Single and paired replacements in a minibinder against a DUF4397 domain-containing protein

The target, a DUF4397 domain-containing protein from Bacteroidota: MKKIFIWAGLAGLLSLVGCTKADYLDIHASERPSLAAYVRFVNARASASPVHFWTFTNQVTTKPLATGEASAYLPTVYGNVQFNLTEGSGTSYKVSQQFGNSAAFTGSGGPNGPIPDYYHTVFAVRKNRSVGDSLILFYDNLATPPAGKAKLRFVNLSPDLGALSLTGGDVLLRDVPYGRAANSALSGETLSAYTLGPFVEVNAGTKTLNLSDAAGKPLLSAASVALQEGKIYTVFTQGSPLRLVSIVHN

The 67-residue starting minibinder: SEKLFKELMKKVFKNPGKPGQESKVKNPKMLDKDPKKFEKELKKLYKKYPDDFDVSLNLIKVYLKLN

The two are predicted to dock like this:
Amino acid sequence: MKKIFIWAGLAGLLSLVGCTKADYLDIHASERPSLAAYVRFVNARASASPVHFWTFTNQVTTKPLATGEASAYLPTVYGNVQFNLTEGSGTSYKVSQQFGNSAAFTGSGGPNGPIPDYYHTVFAVRKNRSVGDSLILFYDNLATPPAGKAKLRFVNLSPDLGALSLTGGDVLLRDVPYGRAANSALSGETLSAYTLGPFVEVNAGTKTLNLSDAAGKPLLSAASVALQEGKIYTVFTQGSPLRLVSIVHN
Amino acid sequence: SEKLFKELMKKVFKNPGKPGQESKVKNPKMLDKDPKKFEKELKKLYKKYPDDFDVSLNLIKVYLKLN
């Protein structure tokens, strides 16, 4: 649609003119850029073997990720995407998992797919020796914490320990089931894209954290985790021996 | 609602938008300025254009903003 010339050439007079398209924001979205989701890959496997991640047949990691390591946020296809994982220099997929298909929303399989323009974390985990590896997708709400605060998410990636609690000071994250973040909500389904991993706001500072099982038995005591003001963290359990791993999102 | 959010995700993932397609959503910056007002406007647009990619995507975005 054509702009009315009157508003542009007569700025003082345009304050006197009624409805013209020249007074609007961009009249039409002339072209939508190609959309991406942003995905950070984390090797949360107990195995020592480093891994590469792939979208379909395209390797997206340039260096293998050792256990406990995370990639940068990488632009990926959104929605219906296949994530694949290889060990070392191998080309055979240890994991091949589809996200964003209809099965992901019916509770028959994995989590939702990556959302355009938004940030996500994919954890590679090992269910147990007999089941092999799995991928778990989280949405990352990276809105800046308020002054004096950090954001913290606790994820239970220990398949053999039952529900876990992470506590210390103002950190009170209780009874977190395997494969979930604290405070994730379920509506009769195993996972939901928007409820997979809310962060909680906590005071900035060094935390002394205790990890306990569902019976309240201490598993790790006095783990020191530094939470800087304005930073966003995921802390997850990993490995044998059991440890807490912290990653910074911003 | 969570049910609507899941329906919107299915729509966006099955029928992705195309580069160069004109958006039915004219004020996307309202997501940050007044997300509750934006939600009301988007719901009106959704009734009119239930299969529009940008309307569905912006409803997903406002849902994530408000929840």

The site consists mostly of target loops. From binder helix 1, Met9 and Phe13 rest on a patch that includes target Gly79, Phe105 and Ile115. In the following binder loop, Pro16 and Lys18 reach target Tyr78 and Arg32, respectively. Binder helix 4 runs from target Arg32 and Leu35 past Pro116 to Tyr118 and Tyr139, forming salt bridges with target Arg32 and Asp117. All structures and effects on binding here are computed, and none has been checked by experiment.

1. Binder Phe13→Leu greatly improves predicted binding. The phenylalanine, in helix 1, lies against target Gly79, Gly100, Phe105, Gly113 and Pro114. With leucine the binder shifts, and position 13 meets target Gly79, Asn112, Gly113 and Ile115 while forming a backbone-to-backbone hydrogen bond with Asn80. Binder Glu2, Phe5 and Met9 also gain contacts with target Thr190, Phe105 and Ala104, respectively. The smaller hydrophobic side chain probably lets the helix settle better against these glycine-rich loops. This variant becomes the running best.

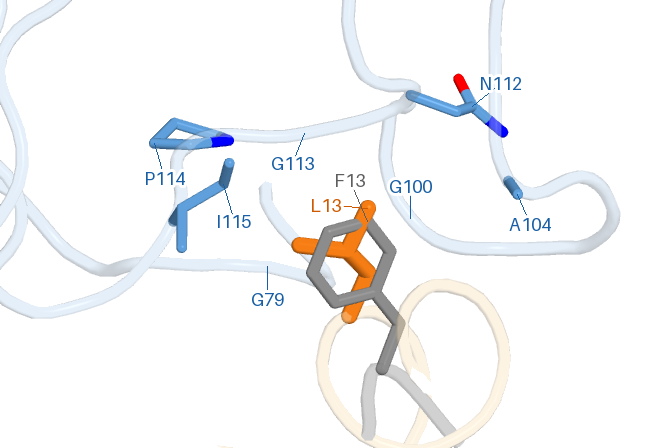
Binder Phe13→Leu, with the old side chain gray, the new one orange, and target residues including Gly79, Asn112 and Ile115 blue. In every panel, a dashed line is a polar contact in that particular model; the discussion ignores those that don't recur across predictions.

2. With binder Lys61→Pro, predicted binding is sharply reduced. The lysine, in helix 4, lies against target Asp117 and Tyr118 and forms a salt bridge with the aspartate, whereas the proline variant cannot be placed reliably. Proline removes the charge and lacks the backbone NH that a helix needs, so either loss could be responsible. Lys61 stays.

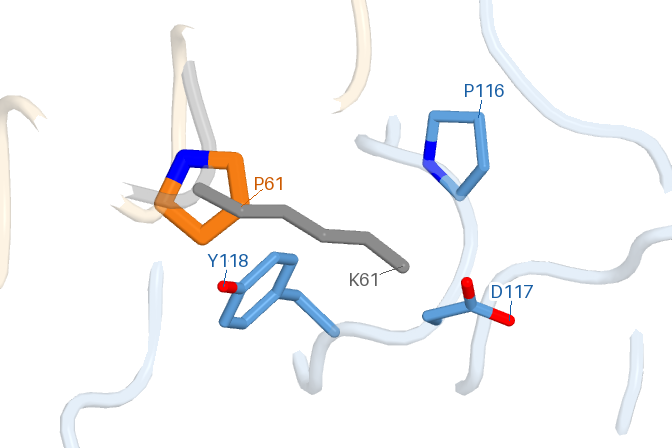
Binder Lys61→Pro beside target Pro116, Asp117 and Tyr118.

3. Binder Asn67→Tyr improves predicted binding. The C-terminal asparagine only grazes target Ser192, and the tyrosine finds no consistent partner in this model. Binder Glu2, Phe5 and Tyr63 also lose their contacts with target Leu191, so the contacts do not explain the gain. Tyr67 joins Leu13 in the running best.

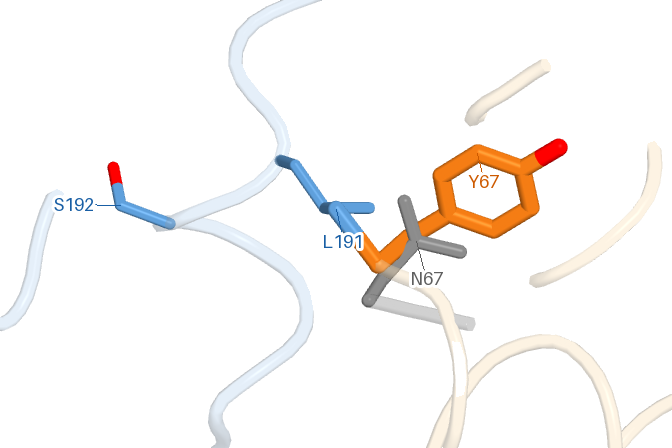
Binder Asn67→Tyr with target Leu191 and Ser192.

4. For binder Leu31→Tyr, predicted binding is reduced. Both side chains, in helix 2, only brush target Tyr118, and binder Lys10 gains a contact with target Ala103. Nothing there accounts for the loss, although the larger ring might fit poorly within the binder itself. Leu31 is kept.

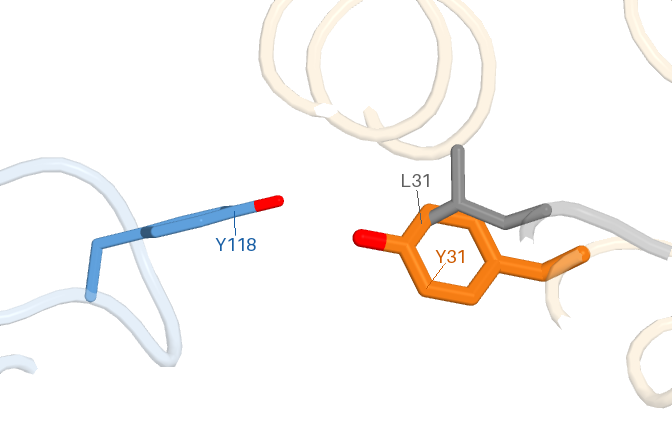
Binder Leu31→Tyr near target Tyr118.

5. Binder Leu13→Arg + Phe53→Leu greatly reduces predicted binding, and no dependable bound arrangement emerges. Arginine brings a long, charged side chain to the spot where leucine fits against target Gly79 and Ile115. In helix 4, the second replacement removes the ring that lies on target Arg32, Leu35 and Tyr78. Either could do the damage, and neither is carried forward.

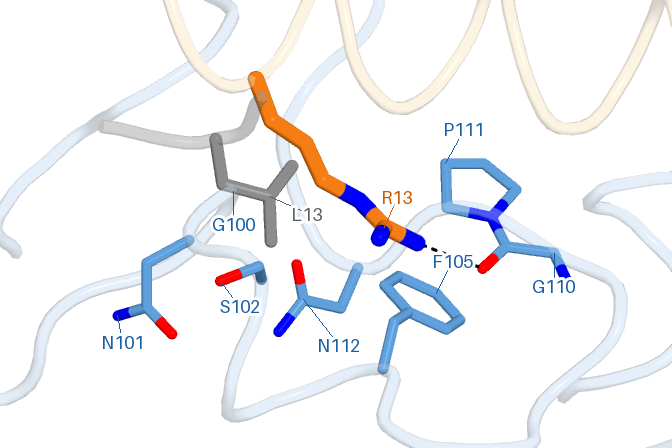
Binder Leu13→Arg with target residues including Gly100, Phe105 and Asn112.

6. Binder Phe5→Leu leaves predicted binding much reduced. From helix 1, the phenylalanine reaches target Phe105, Tyr194 and Leu196, while leucine holds no lasting contact with the target. This aromatic and aliphatic patch seems to need the reach and flat face of a ring, so being hydrophobic is not enough. Phe5 stays.

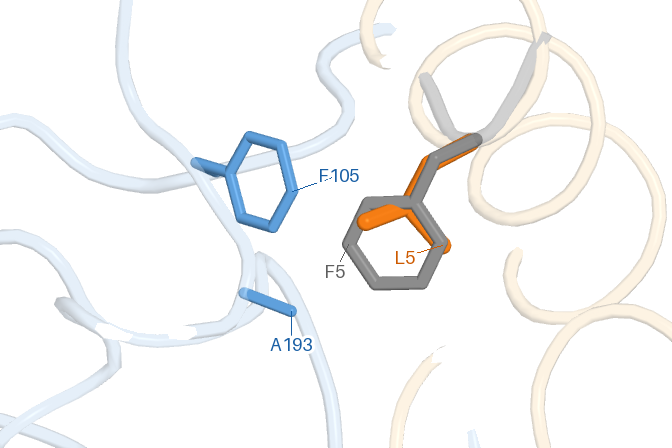
Binder Phe5→Leu with target Phe105 and Ala193.

7. With binder Phe5→Tyr, predicted binding is again greatly reduced, and the model cannot settle on a placement. Tyrosine keeps the ring that meets target Phe105, Tyr194 and Leu196, but adds a hydroxyl that may be crowded or buried without a partner. Taken with the leucine result, this suggests the position needs a ring with a nonpolar tip. The running best keeps phenylalanine.

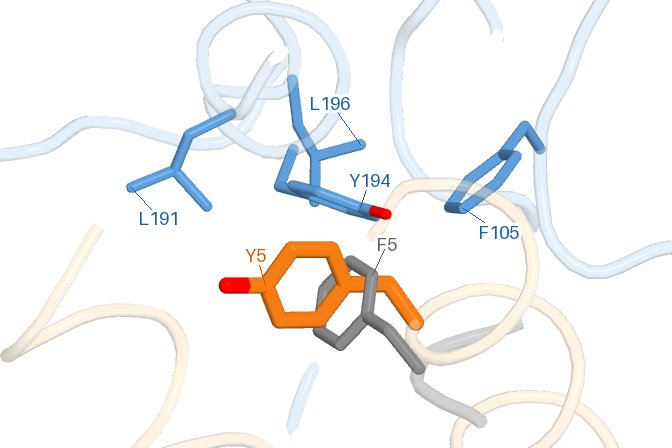
Binder Phe5→Tyr among target Phe105, Leu191, Tyr194 and Leu196.

8. Binder Leu31→Phe reduces predicted binding. Like leucine and tyrosine, phenylalanine hardly reaches target Tyr118, and binder Lys10 again picks up target Ala103. Since both aromatic replacements lose ground, bulk or shape in helix 2 is a likelier cause than the tyrosine hydroxyl, though the contacts cannot show this. Leu31 remains.

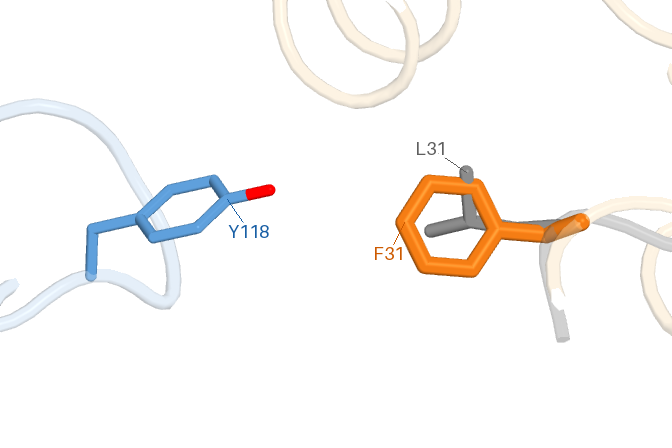
Binder Leu31→Phe near target Tyr118.

9. For binder Glu2→Ala + Ile60→Ser, predicted binding is strongly reduced, with no trustworthy model of the complex. In the running best, Glu2 rests on target Tyr194 and makes a backbone hydrogen bond to it, while Ile60 only skims target Ile115. Alanine offers less packing surface, and serine may destabilize helix 4, but the two effects cannot be separated. Both replacements are dropped.

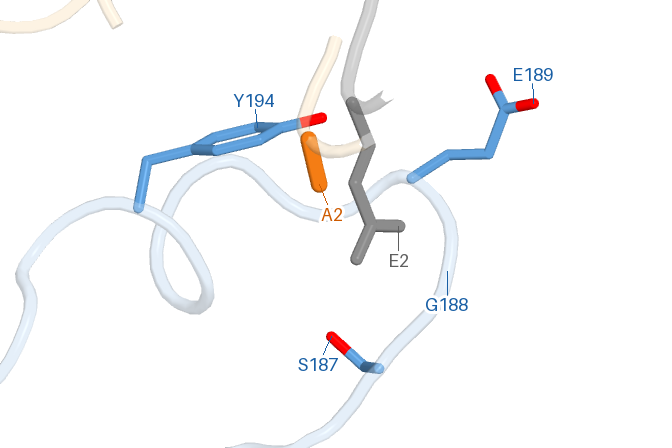
Binder Glu2→Ala with target Ser187, Gly188, Glu189 and Tyr194.

10. Binder Leu13→Tyr + Leu57→Lys also reduces predicted binding by a wide margin, leaving the binder's placement uncertain. Tyrosine returns a large ring to the spot by target Gly79 and Gly113 where leucine outperforms phenylalanine. Lysine puts a charge where Leu57, in helix 4, covers the nonpolar ring of target Pro116. Both are plausible causes, and both leucines stay.

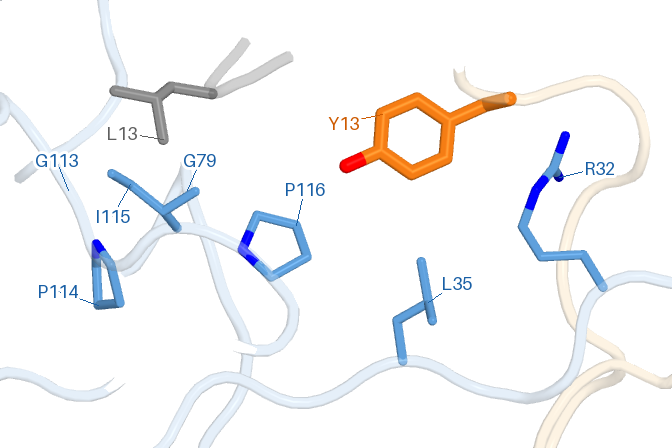
Binder Leu13→Tyr with target residues including Gly79, Gly113 and Ile115.

11. With binder Met30→Ala + Tyr67→Ala, predicted binding is essentially unchanged. Neither position 30 in helix 2 nor the C-terminus engages the target consistently, before or after, though binder Phe5 gains target Leu191 and binder Lys10 gains target Ala103. Unless the replacements offset each other, the gain in variant 3 does not depend on the tyrosine ring itself. The running best retains Met30 and Tyr67.

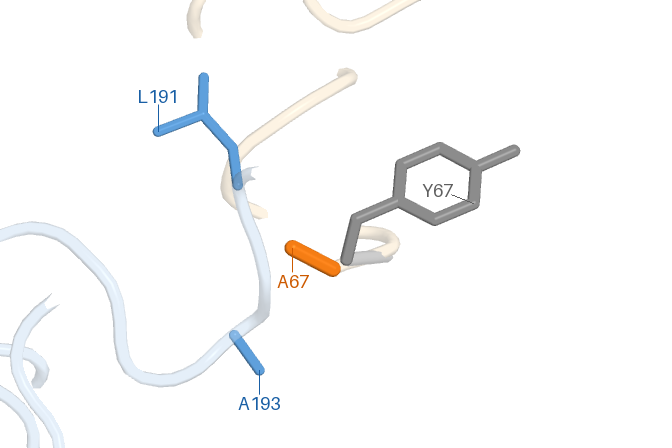
Binder Tyr67→Ala with target Leu191 and Ala193.

12. Binder Glu2→Phe + Pro16→Lys improves predicted binding. Position 2 trades target Tyr194 for a broader surface of Phe105, Leu186, Glu189, Thr190 and Leu191, with a main-chain hydrogen bond to Glu189. In the binder loop, Lys16 keeps proline's contact with target Tyr78, adds Asn80, and hydrogen-bonds to that residue's backbone. Binder Phe5 also gains target Leu191. A ring plausibly suits the partly hydrophobic patch better than a carboxylate, and lysine can donate hydrogen bonds where proline cannot. Neither replacement is tested alone, and both enter the running best.

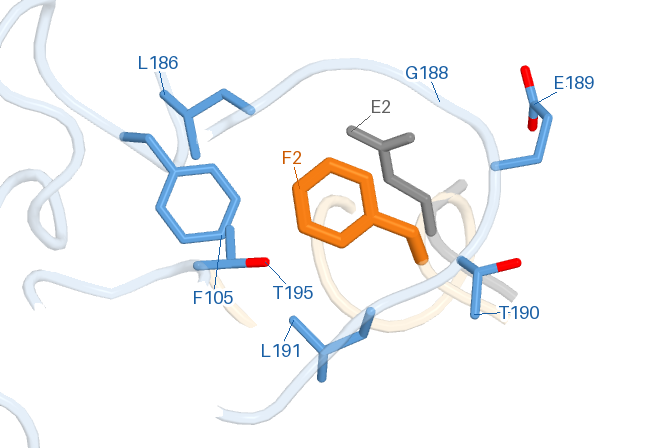
Binder Glu2→Phe with target residues including Phe105, Leu186, Glu189 and Leu191.

13. Binder Lys10→Leu leaves predicted binding about unchanged. Both side chains lie on target Ala103 and Ala104 from helix 1, suggesting that lysine contributes through its hydrocarbon stem more than its charge. Elsewhere, binder Phe2 loses target Thr190, and binder Lys16 stops packing against target Asn80 but gains a hydrogen bond to the backbone of target Tyr78. Lys10 is retained.

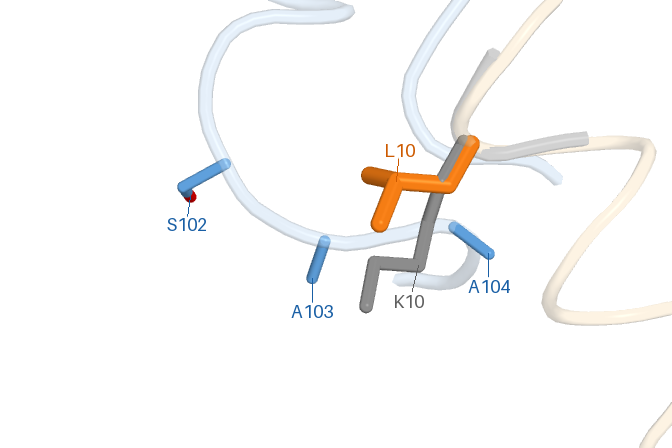
Binder Lys10→Leu beside target Ser102, Ala103 and Ala104.

14. For binder Lys10→Phe + Leu64→Ile, predicted binding is reduced. Phe10 keeps target Ala103 and Ala104 and adds Ser102, while position 64 in helix 4 keeps target Tyr118 but exchanges Tyr139 for Leu196. Binder Leu13 gains target Ala104, and binder Met9 loses target Pro111. The ring may nudge helix 1, or the β-branched isoleucine may suit helix 4 less well. The pair is discarded.

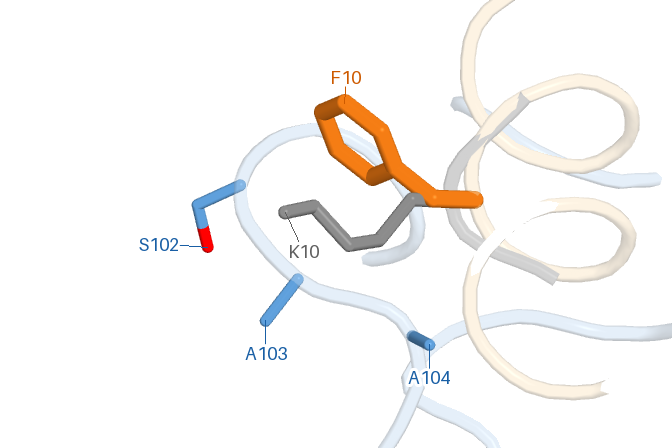
Binder Lys10→Phe beside target Ser102, Ala103 and Ala104.

15. Binder Leu13→Ser + Phe53→Ile greatly reduces predicted binding and yields no reliable complex. Serine is probably too small and polar to replace leucine against target Gly79 and Ile115, and isoleucine lacks the flat face that Phe53 presents to target Arg32, Leu35 and Tyr78. Their shares of the loss are unknown, and neither is kept.

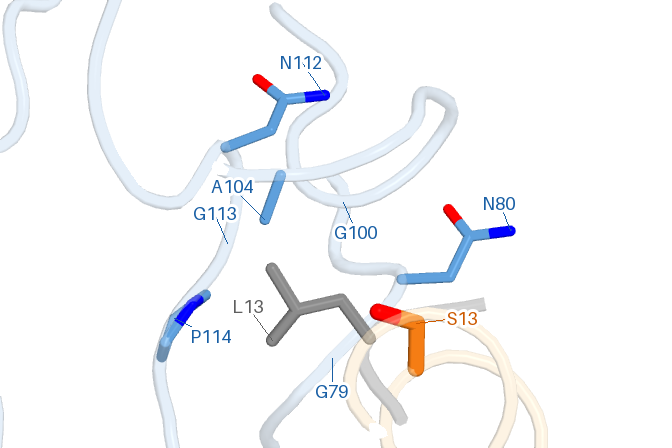
Binder Leu13→Ser with target residues including Gly79, Asn80 and Gly113.

The best design overall is variant 12, which carries Glu2→Phe + Phe13→Leu + Pro16→Lys + Asn67→Tyr. Its predicted binding is greatly improved over the start, and its interface is modelled with confidence.

Its sequence: SFKLFKELMKKVLKNKGKPGQESKVKNPKMLDKDPKKFEKELKKLYKKYPDDFDVSLNLIKVYLKLY

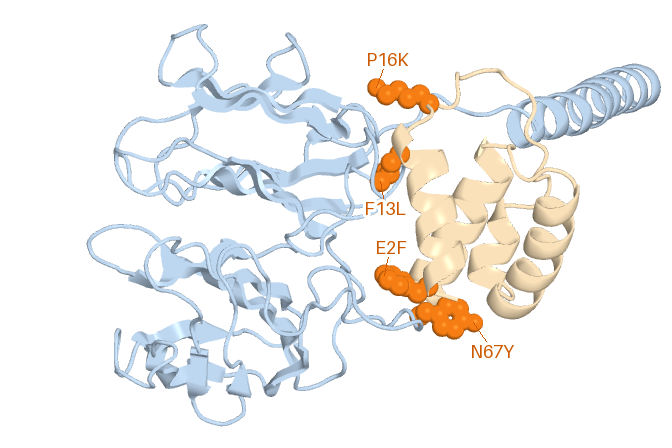
The whole final complex, with the target pale blue, the binder pale orange, and side chains that differ from the start as orange spheres.

The predictions favor a closely fitted hydrophobic face on binder helix 1, with Phe2, Phe5 and Met9 around target Phe105 and a medium-sized Leu13 against the glycine-rich loops. The evidence is clearest for Phe5 and Leu13, while Phe2 is supported only together with Lys16, a hydrogen-bond donor near target Tyr78 and Asn80. Binder positions 10, 30 and 67 appear more tolerant, although Tyr67 does touch target Leu191 in the final model.

On helix 4, the favored design keeps aromatic Phe53 on target Leu35 and Tyr78, Leu57 on target Pro116, and Leu64 on target Tyr118 and Tyr139. Binder Asp54 and Lys61 supply the opposite charges for target Arg32 and Asp117. This is less certain, because positions 53, 57 and 64 change only in pairs and Asp54 is never varied. In the binder, the predictions argue against leucine or tyrosine at 5, aromatic rings at 13 or 31, proline at 61 and, more tentatively, charged or small polar side chains at 13.